Substitutions in a nanobody against a bacterial methyltransferase DNA-binding domain

The target is a bacterial methylated-DNA-[protein]-cysteine S-methyltransferase DNA binding domain-containing protein.

Target sequence: MPRKDSKASADAQFRARVLELVAQIPRGKVVTYGQVATMVDSPRSARAVGGVLSGLKSGPPTELPWHRVINSRGGVSAPNEPHRFQVQRALLEAEGVVFRENGTCDLKAFRWVAQGWSWE

Starting nanobody, numbered sequentially along the chain: DVQLQESGGGLVQAGGSLRLSCAASGSTSDIVSMGWWRQAPGKEREFVARILLDGSKGLADSVKGRFTISIDSAENTLALQMNRLKPEDTAVYYCFALTNRRYWGQGTQVTVSS

In silico complex, binder last:
């Protein structure tokens, strides 16, 4: 449903694109924050992607697979929250993602190649 | 909560056309996008097309140039026009709406005979 163009509308549009992309990440695949930012036509906005996803993690319960978004080294980003790191890793492992001892997965093996993803 | 009702599925010969519709009702003001996914026998559900609240659209490469997604705002319905159908397009097609949750329709069968 179209909405008015305003500052609040622009933030809502960015959030909508991030949420839509995240909703489409297949089970057993991952994307990086930078990949999400690039795919929503805001390649310098990886931190803002993190902000959107942080709202999902701490807000009302969600079915959206925020856990499938990881850092550029193939690891989960929870430096001060070991609980969140274990939850995110456990969710990914249940989907078949394999983590090395250093806490990273092989991005070449598990990164979603979003063929067919485009904006018109 | 959002309710989705699909229609328009059926049997069609290869090369033919079909139009799917999806009516959304309930708490529709929170919808950030709508779209279509499909699931063929023995395969995982796959993305087909989406449309966002700003009107921007996305389609899977496998359907680009053949499928068109649109919203009829007067009737609050999502449509998928499917042209030049191939047997590979045979699947259950699910209407999808996104808020902070994912909402799915019941699915409508599309069967493309060779």
């Amino acid at each position: 449903m179209p909405r008015k163009d305003s500052k609040a509308s622009a933030d809502a549009q960015f959030r909508a694109r991030v949420l839509e992309l995240v909703a489409q990440i297949p089970r057993g695949k991952v994307v990086t924050y930078g990949q999400v930012a690039t795919m929503v036509d805001s390649p310098r906005s990886a931190r803002a992607v993190g902000g959107v996803l942080s709202g999902l993690k701490s807000g009302p319960p969600t079915e959206l697979p925020w856990h499938r978004v990881i850092n550029s080294r193939g690891g989960v980003s929870a430096p001060n929250e070991p609980h969140r790191f274990q939850v995110q890793r456990a969710l990914l492992e249940a989907e078949g993602v394999v983590f090395r001892e250093n806490g990273t997965c092989d991005l070449k093996a598990f990164r979603w190649v979003a063929q067919g993803w485009s904006w018109e | 909560d959002v309710q989705l009702q699909e229609s328009g599925g059926g049997l069609v010969q290869a090369g033919g056309s079909l139009r799917l519709s999806c009516a959304a009702s309930g708490s529709t003001s929170d919808i950030v996008s709508m779209g279509w996914w499909r699931q063929a026998p023995g395969k995982e559900r796959e993305f087909v097309a989406r449309i966002l609240l700003d009107g921007s659209k996305g389609l899977a490469d496998s359907v680009k140039g053949r499928f068109t997604i649109s919203i009829d705002s007067a009737e609050n319905t999502l449509a998928l026009q499917m042209n030049r159908l191939k047997p590979e397009d045979t699947a259950v097609y699910y209407c999808f709406a996104l808020t902070n949750r994912r909402y799915w329709g019941q699915g409508t069968q599309v069967t493309v005979s060779s």

All structures and binding outcomes here are computational predictions, and none has been measured.

With L52E/R101L, predicted binding is weaker than for the starting design, the first baseline. The nanobody's Leu52 in CDR2 rests against target Ala16, Arg17 and Trp119, while its Arg101 in CDR3 forms a salt bridge with target Glu63. The candidate has no reliable placement, perhaps because it puts charge in a partly nonpolar patch and removes an ion pair.

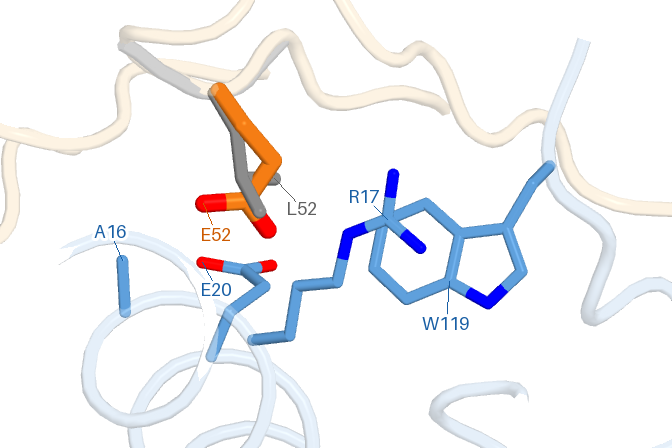
L52E overlaid on the baseline pose near target Ala16, Arg17, Glu20 and Trp119, with the old side chain gray, the new one orange and target residues blue. In every panel, a dashed line is a polar contact in that particular model; the discussion ignores those that don't recur across predictions.

S33L/K57Q is disfavored by the calculation. In CDR1, Ser33 hydrogen-bonds to target Glu20, which a leucine side chain cannot do. Lys57 in CDR2 pairs backbone to backbone with target Glu120. The candidate's position is uncertain, so the lost hydroxyl is only a suspected cause.

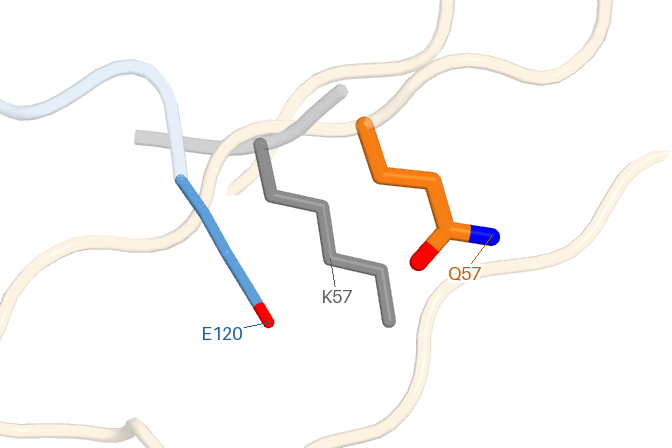
K57Q beside target Glu120.

Predicted binding is reduced by L52E/G58H/L59N. The binder's Gly58 and Leu59 only graze the target around Ser118, so Leu52 is the most substantial contact replaced. No dependable pose emerges. Glutamate at 52 may be repelled by target Glu20, although it is never tested alone.

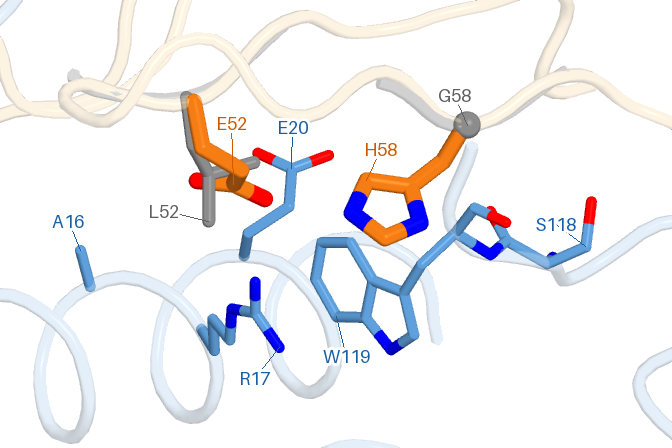
L52E and G58H overlaid on the baseline pose near target Ala16, Arg17, Glu20, Ser118 and Trp119.

D54T/K57H/L98Y is predicted to destabilize the complex. Threonine cannot keep the salt bridge from binder Asp54 to target Arg17, and tyrosine may crowd the spot where Leu98 of CDR3 meets target Leu19, Glu20, Ala23 and Leu64. The new contacts cannot be modelled reliably.

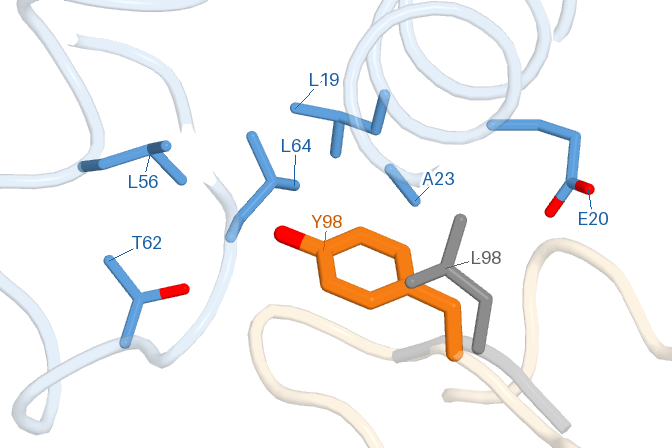
L98Y among target Leu19, Glu20, Ala23, Leu56, Thr62 and Leu64.

The calculation disfavors S33H/K57V, which leaves the starting design as the baseline. Histidine can form hydrogen bonds but may be too bulky to take Ser33's place against target Glu20. With the pose unresolved and binder Lys57 also replaced, the cause stays open.

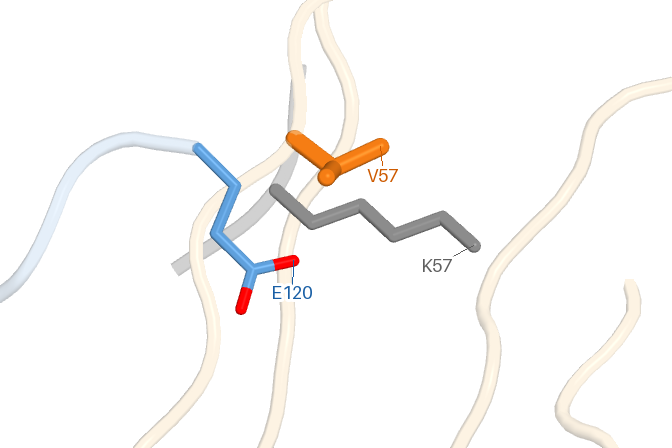
K57V beside target Glu120.

With M34T/S56V, predicted binding is improved, and this candidate becomes the baseline. Ser56 in CDR2 only brushes target Arg17 and Trp119, whereas valine presses against the tryptophan, a suitable partner for a nonpolar group. Neither residue at binder position 34 holds a steady contact. The pose also shifts, bringing binder Leu53 onto target Ala16 and taking Leu98 off target Ala23, so valine cannot be given sole credit.

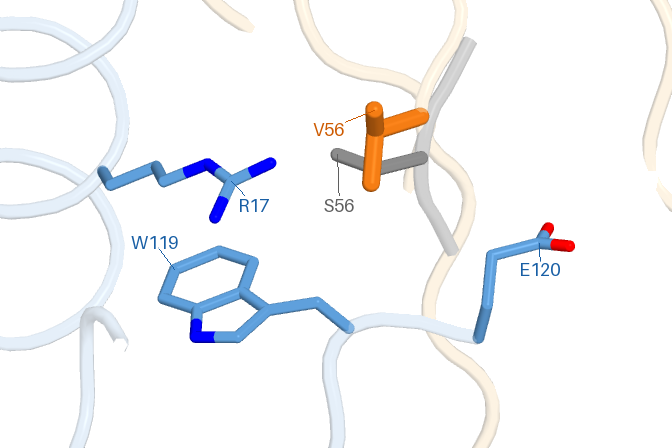
S56V near target Arg17, Trp119 and Glu120.

V32E/K57N/G58R makes predicted binding much weaker. Val32 in CDR1 sits against target Ala16, which offers nothing to compensate a charge. Arginine at binder position 58 adds bulk beside target Ser118 and Trp119, next to Lys57's backbone bond with target Glu120. Any of these changes might explain why no clear pose is found.

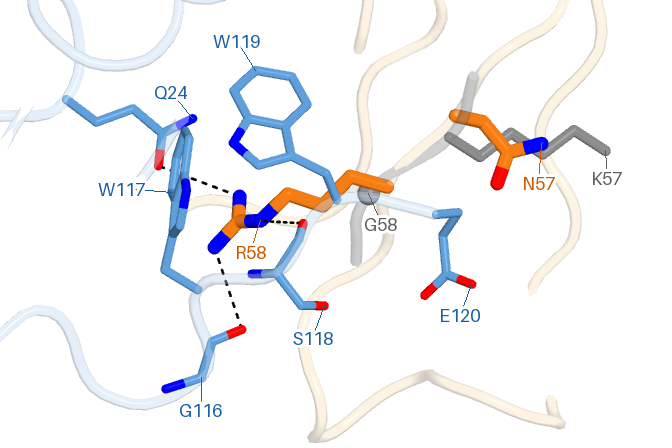
G58R and K57N near target Gln24 and the stretch from Gly116 to Glu120.

D54N/V56Y is strongly disfavored by the calculation. The binder's Asp54 lies against target Gln13, and its Val56 against target Trp119. Asparagine gives up a negative charge near target Arg17, and tyrosine may not fit where valine does, but the model is too uncertain to confirm either idea.

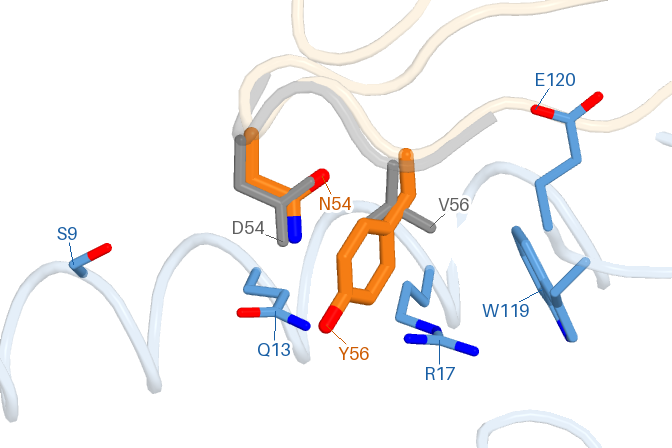
V56Y and D54N near target Gln13, Arg17, Trp119 and Glu120.

For L53V/R101T, predicted binding is much stronger, and both substitutions are carried forward. In the baseline, binder Arg101 makes only glancing contact with target Thr62 and Leu64. Threonine settles against Thr62 and hydrogen-bonds to the backbone of target Glu63, while binder Arg102 gains contact with Leu64. A short polar residue seems to suit this loop. Val53 touches the target's helix more lightly than Leu53 did, and binder Arg50 loses its salt bridge to target Glu20, so the gain more plausibly comes from CDR3.

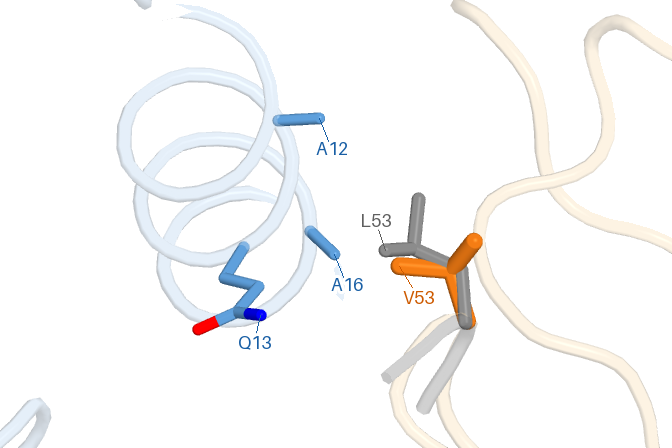
L53V near target Ala12, Gln13 and Ala16.

S33N/R50G/T101D is predicted to destabilize the complex greatly, and the candidate cannot be placed with confidence. Glycine removes the Arg50 side chain, which reaches from CDR2 to target Glu20 and Trp119. Asparagine alters Ser33's hydrogen bond partner role with that glutamate, and Asp101 would bring negative charge toward target Glu63.

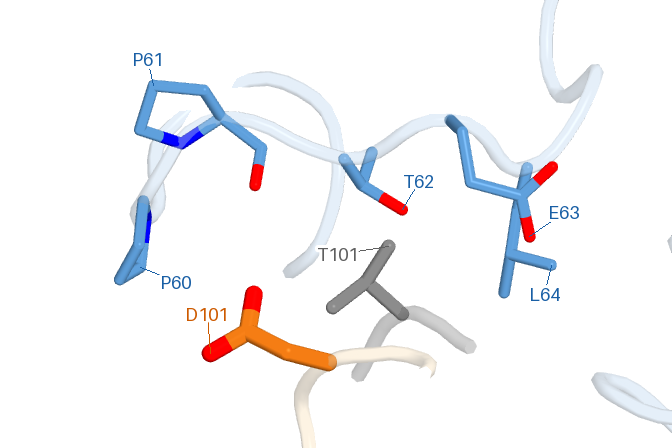
T101D overlaid on the baseline pose beside target Pro60 through Leu64.

Predicted binding is sharply reduced with T34S/T101R. Binder position 34 has no steady contact before or after. The restored Arg101 merely skims the target loop, losing threonine's hold on Thr62 and the Glu63 backbone, and binder Arg102 loses its own backbone bond to Glu63. Arg50 regains its salt bridge with target Glu20, evidently without compensating. This supports a role for Thr101, though the substitution is not isolated.

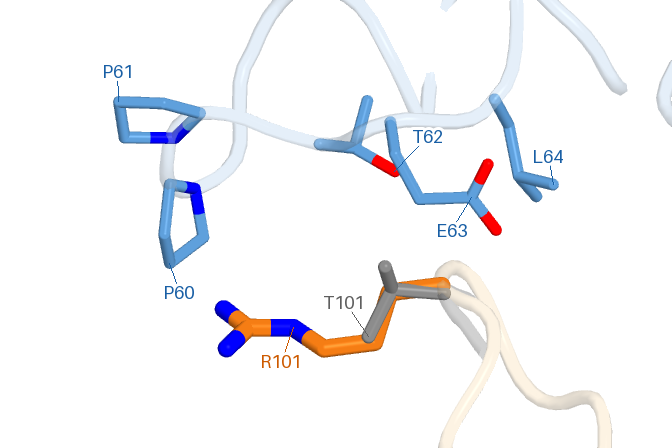
T101R beside target Pro60 through Leu64.

K57I/L98I leaves predicted binding essentially unchanged, and the baseline is kept. Binder position 57 stays at the fringe of target Trp119 and Glu120. Ile98 keeps leucine's contact with target Glu20 but not with Leu19 or Leu64, while binder Arg102 trades its Glu63 and Leu64 contacts for a hydrogen bond to the target's Ala23 backbone. Both positions appear to allow some variation.

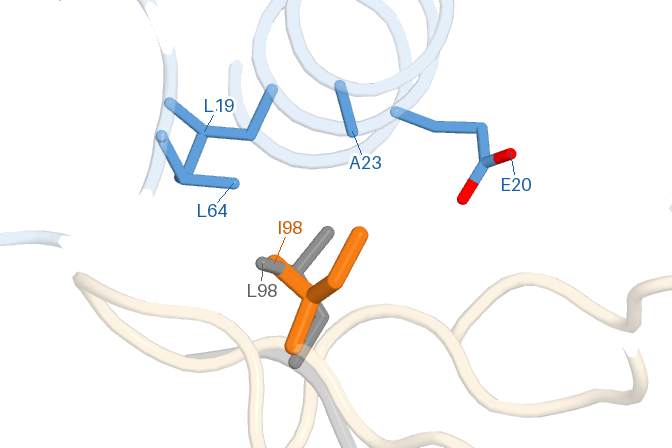
L98I among target Leu19, Glu20, Ala23 and Leu64.

V32Y/F96H/N100H is favored by the calculation and becomes the baseline. Where binder Val32 rests on target Ala16, tyrosine spreads along the helix over Ala12, Arg15, Ala16 and Leu19 and hydrogen-bonds to Arg15. In CDR3, His100 keeps asparagine's backbone bond to target Thr62, adds contact with Pro60 and hydrogen-bonds to the Pro61 backbone. Binder His96 has no steady contact, and Arg102 loses its salt bridge to target Glu63. Rings with polar groups seem to suit 32 and 100, but their contributions cannot be separated.

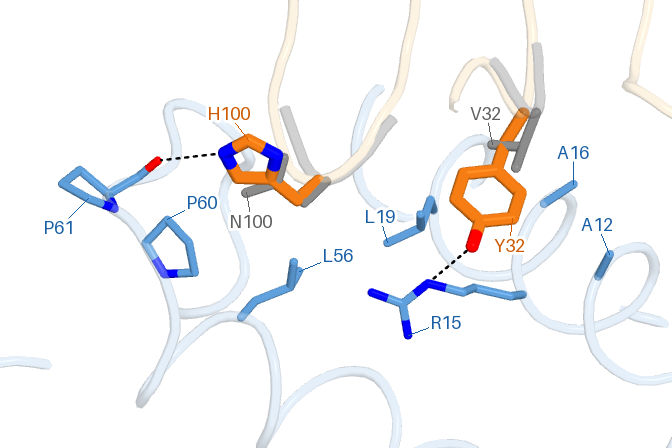
N100H and V32Y near target Ala12, Arg15, Ala16, Leu19, Pro60 and Pro61.

With R50K/L98E, predicted binding is far weaker, and no trustworthy pose remains. Binder Arg50 now both pairs with target Glu20 and hydrogen-bonds to the Trp119 backbone, a double role that lysine may struggle to fill. Glu98 would place a charge against target Leu19 and Ala23, close to the like-charged Glu20.

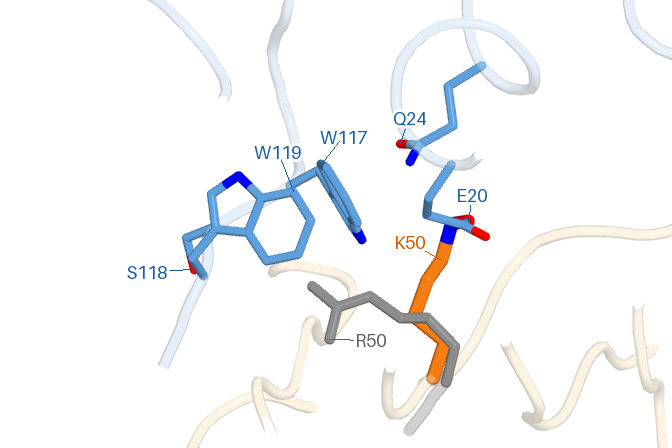
R50K near target Glu20, Gln24, Trp117, Ser118 and Trp119.

The calculation strongly disfavors Y32F/H100Y. Phe32 still covers target Ala16 and Leu19 but loses Ala12 and Arg15, including the hydrogen bond. Tyr100 keeps target Pro60 and Thr62 but lacks histidine's bond to the Pro61 backbone. Binder Arg50 also comes away from target Trp119. Both positions remain aromatic, which suggests that the placement of polar atoms matters as well as the rings.

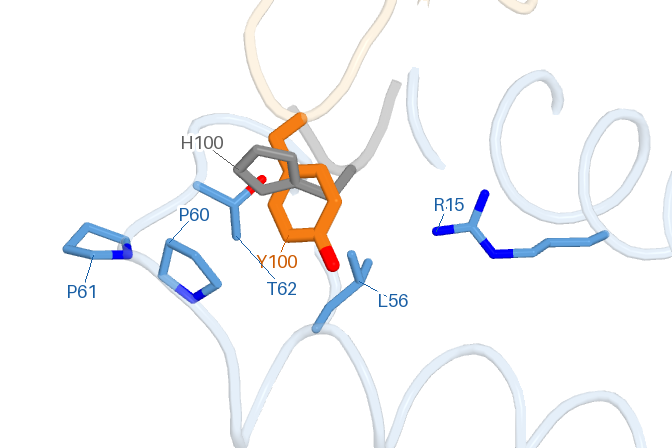
H100Y near target Arg15, Leu56, Pro60, Pro61 and Thr62.

Y32V/T34M/L52D greatly reduces predicted binding. Binder Val32 retains only target Ala16, and Met34 lacks the contact that Thr34 now makes with target Pro2. Asp52 gives up leucine's contacts with target Arg17, Glu20 and Trp119 and only grazes Gln13. The pose shifts, and binder Asp54 loses its salt bridge to Arg17. As with the glutamate candidates, the result is consistent with an acid being poorly suited to position 52.

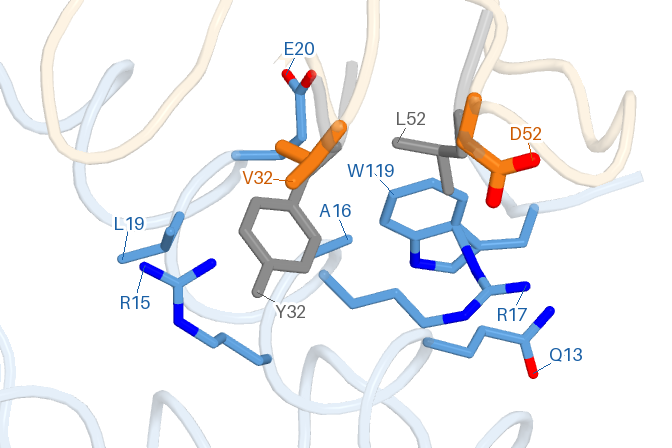
Y32V and L52D near target Arg15, Ala16, Arg17, Leu19, Glu20 and Trp119.

L52F/T99G is predicted to destabilize the complex substantially, leaving its arrangement uncertain. Phenylalanine is nonpolar but may be too large for binder Leu52's site among target Arg17, Glu20 and Trp119. Binder Thr99 has little contact with target Leu19 and Leu64, though glycine there could loosen CDR3.

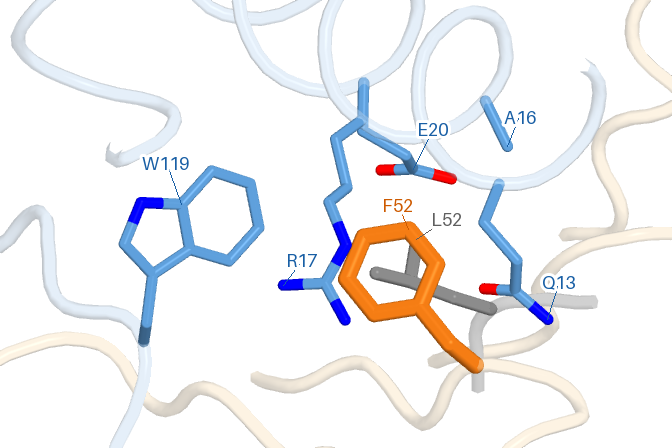
L52F near target Gln13, Ala16, Arg17, Glu20 and Trp119.

Predicted binding is much weaker with G58V/H100Q, and the pose is again unresolved. Glutamine lacks the ring that binder His100 lays against target Pro60. Binder Gly58 hardly contacts target Trp119, but valine could crowd it or restrict the CDR2 backbone.

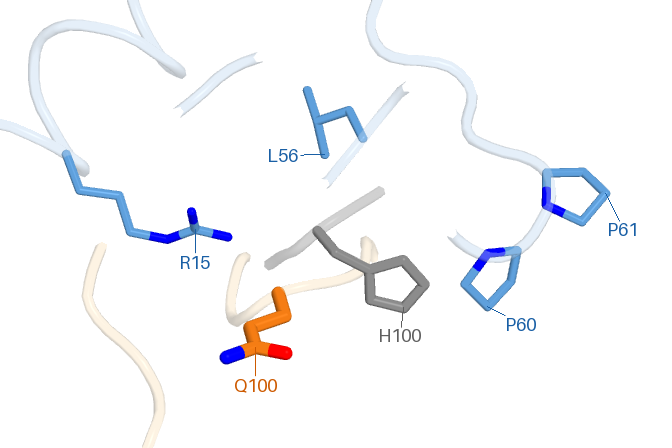
H100Q near target Arg15, Leu56, Pro60 and Pro61.

The best design carries V32Y/M34T/L53V/S56V/F96H/N100H/R101T. Its predicted binding is much stronger than that of the starting nanobody, and its interface is modelled with confidence.

Final sequence: DVQLQESGGGLVQAGGSLRLSCAASGSTSDIYSTGWWRQAPGKEREFVARILVDGVKGLADSVKGRFTISIDSAENTLALQMNRLKPEDTAVYYCHALTHTRYWGQGTQVTVSS

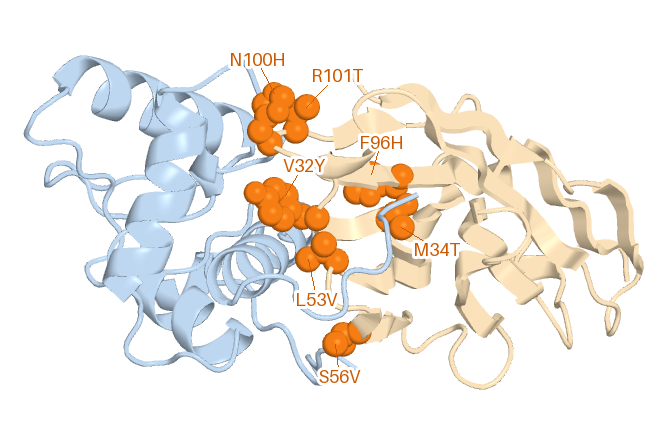
The final complex, with the target pale blue, the nanobody pale orange and side chains that differ from the start as orange spheres.

The predictions favor a binder that joins the target's helix around Ala16 and Glu20 to its loops at Pro60 through Leu64 and at Trp119. Along the helix, they favor binder Tyr32 reaching Arg15, small polar Ser33 and long cationic Arg50 facing Glu20, acidic Asp54 beside Arg17, and leucine or isoleucine at 98. Target Trp119 appears to suit modest aliphatic side chains, as in binder Leu52 and Val56. At the other loop, the favored residues are binder His100 and Thr101, which combine close packing with hydrogen bonds to the target backbone.

Disfavored candidates suggest avoiding acids at binder positions 32, 52, 98 and 101, larger rings at 52, 56 and 98, replacements for Ser33 or Gly58, and the loss of the polar contacts made by Tyr32 and His100. Every candidate combines substitutions, so each of these preferences is an inference from predictions.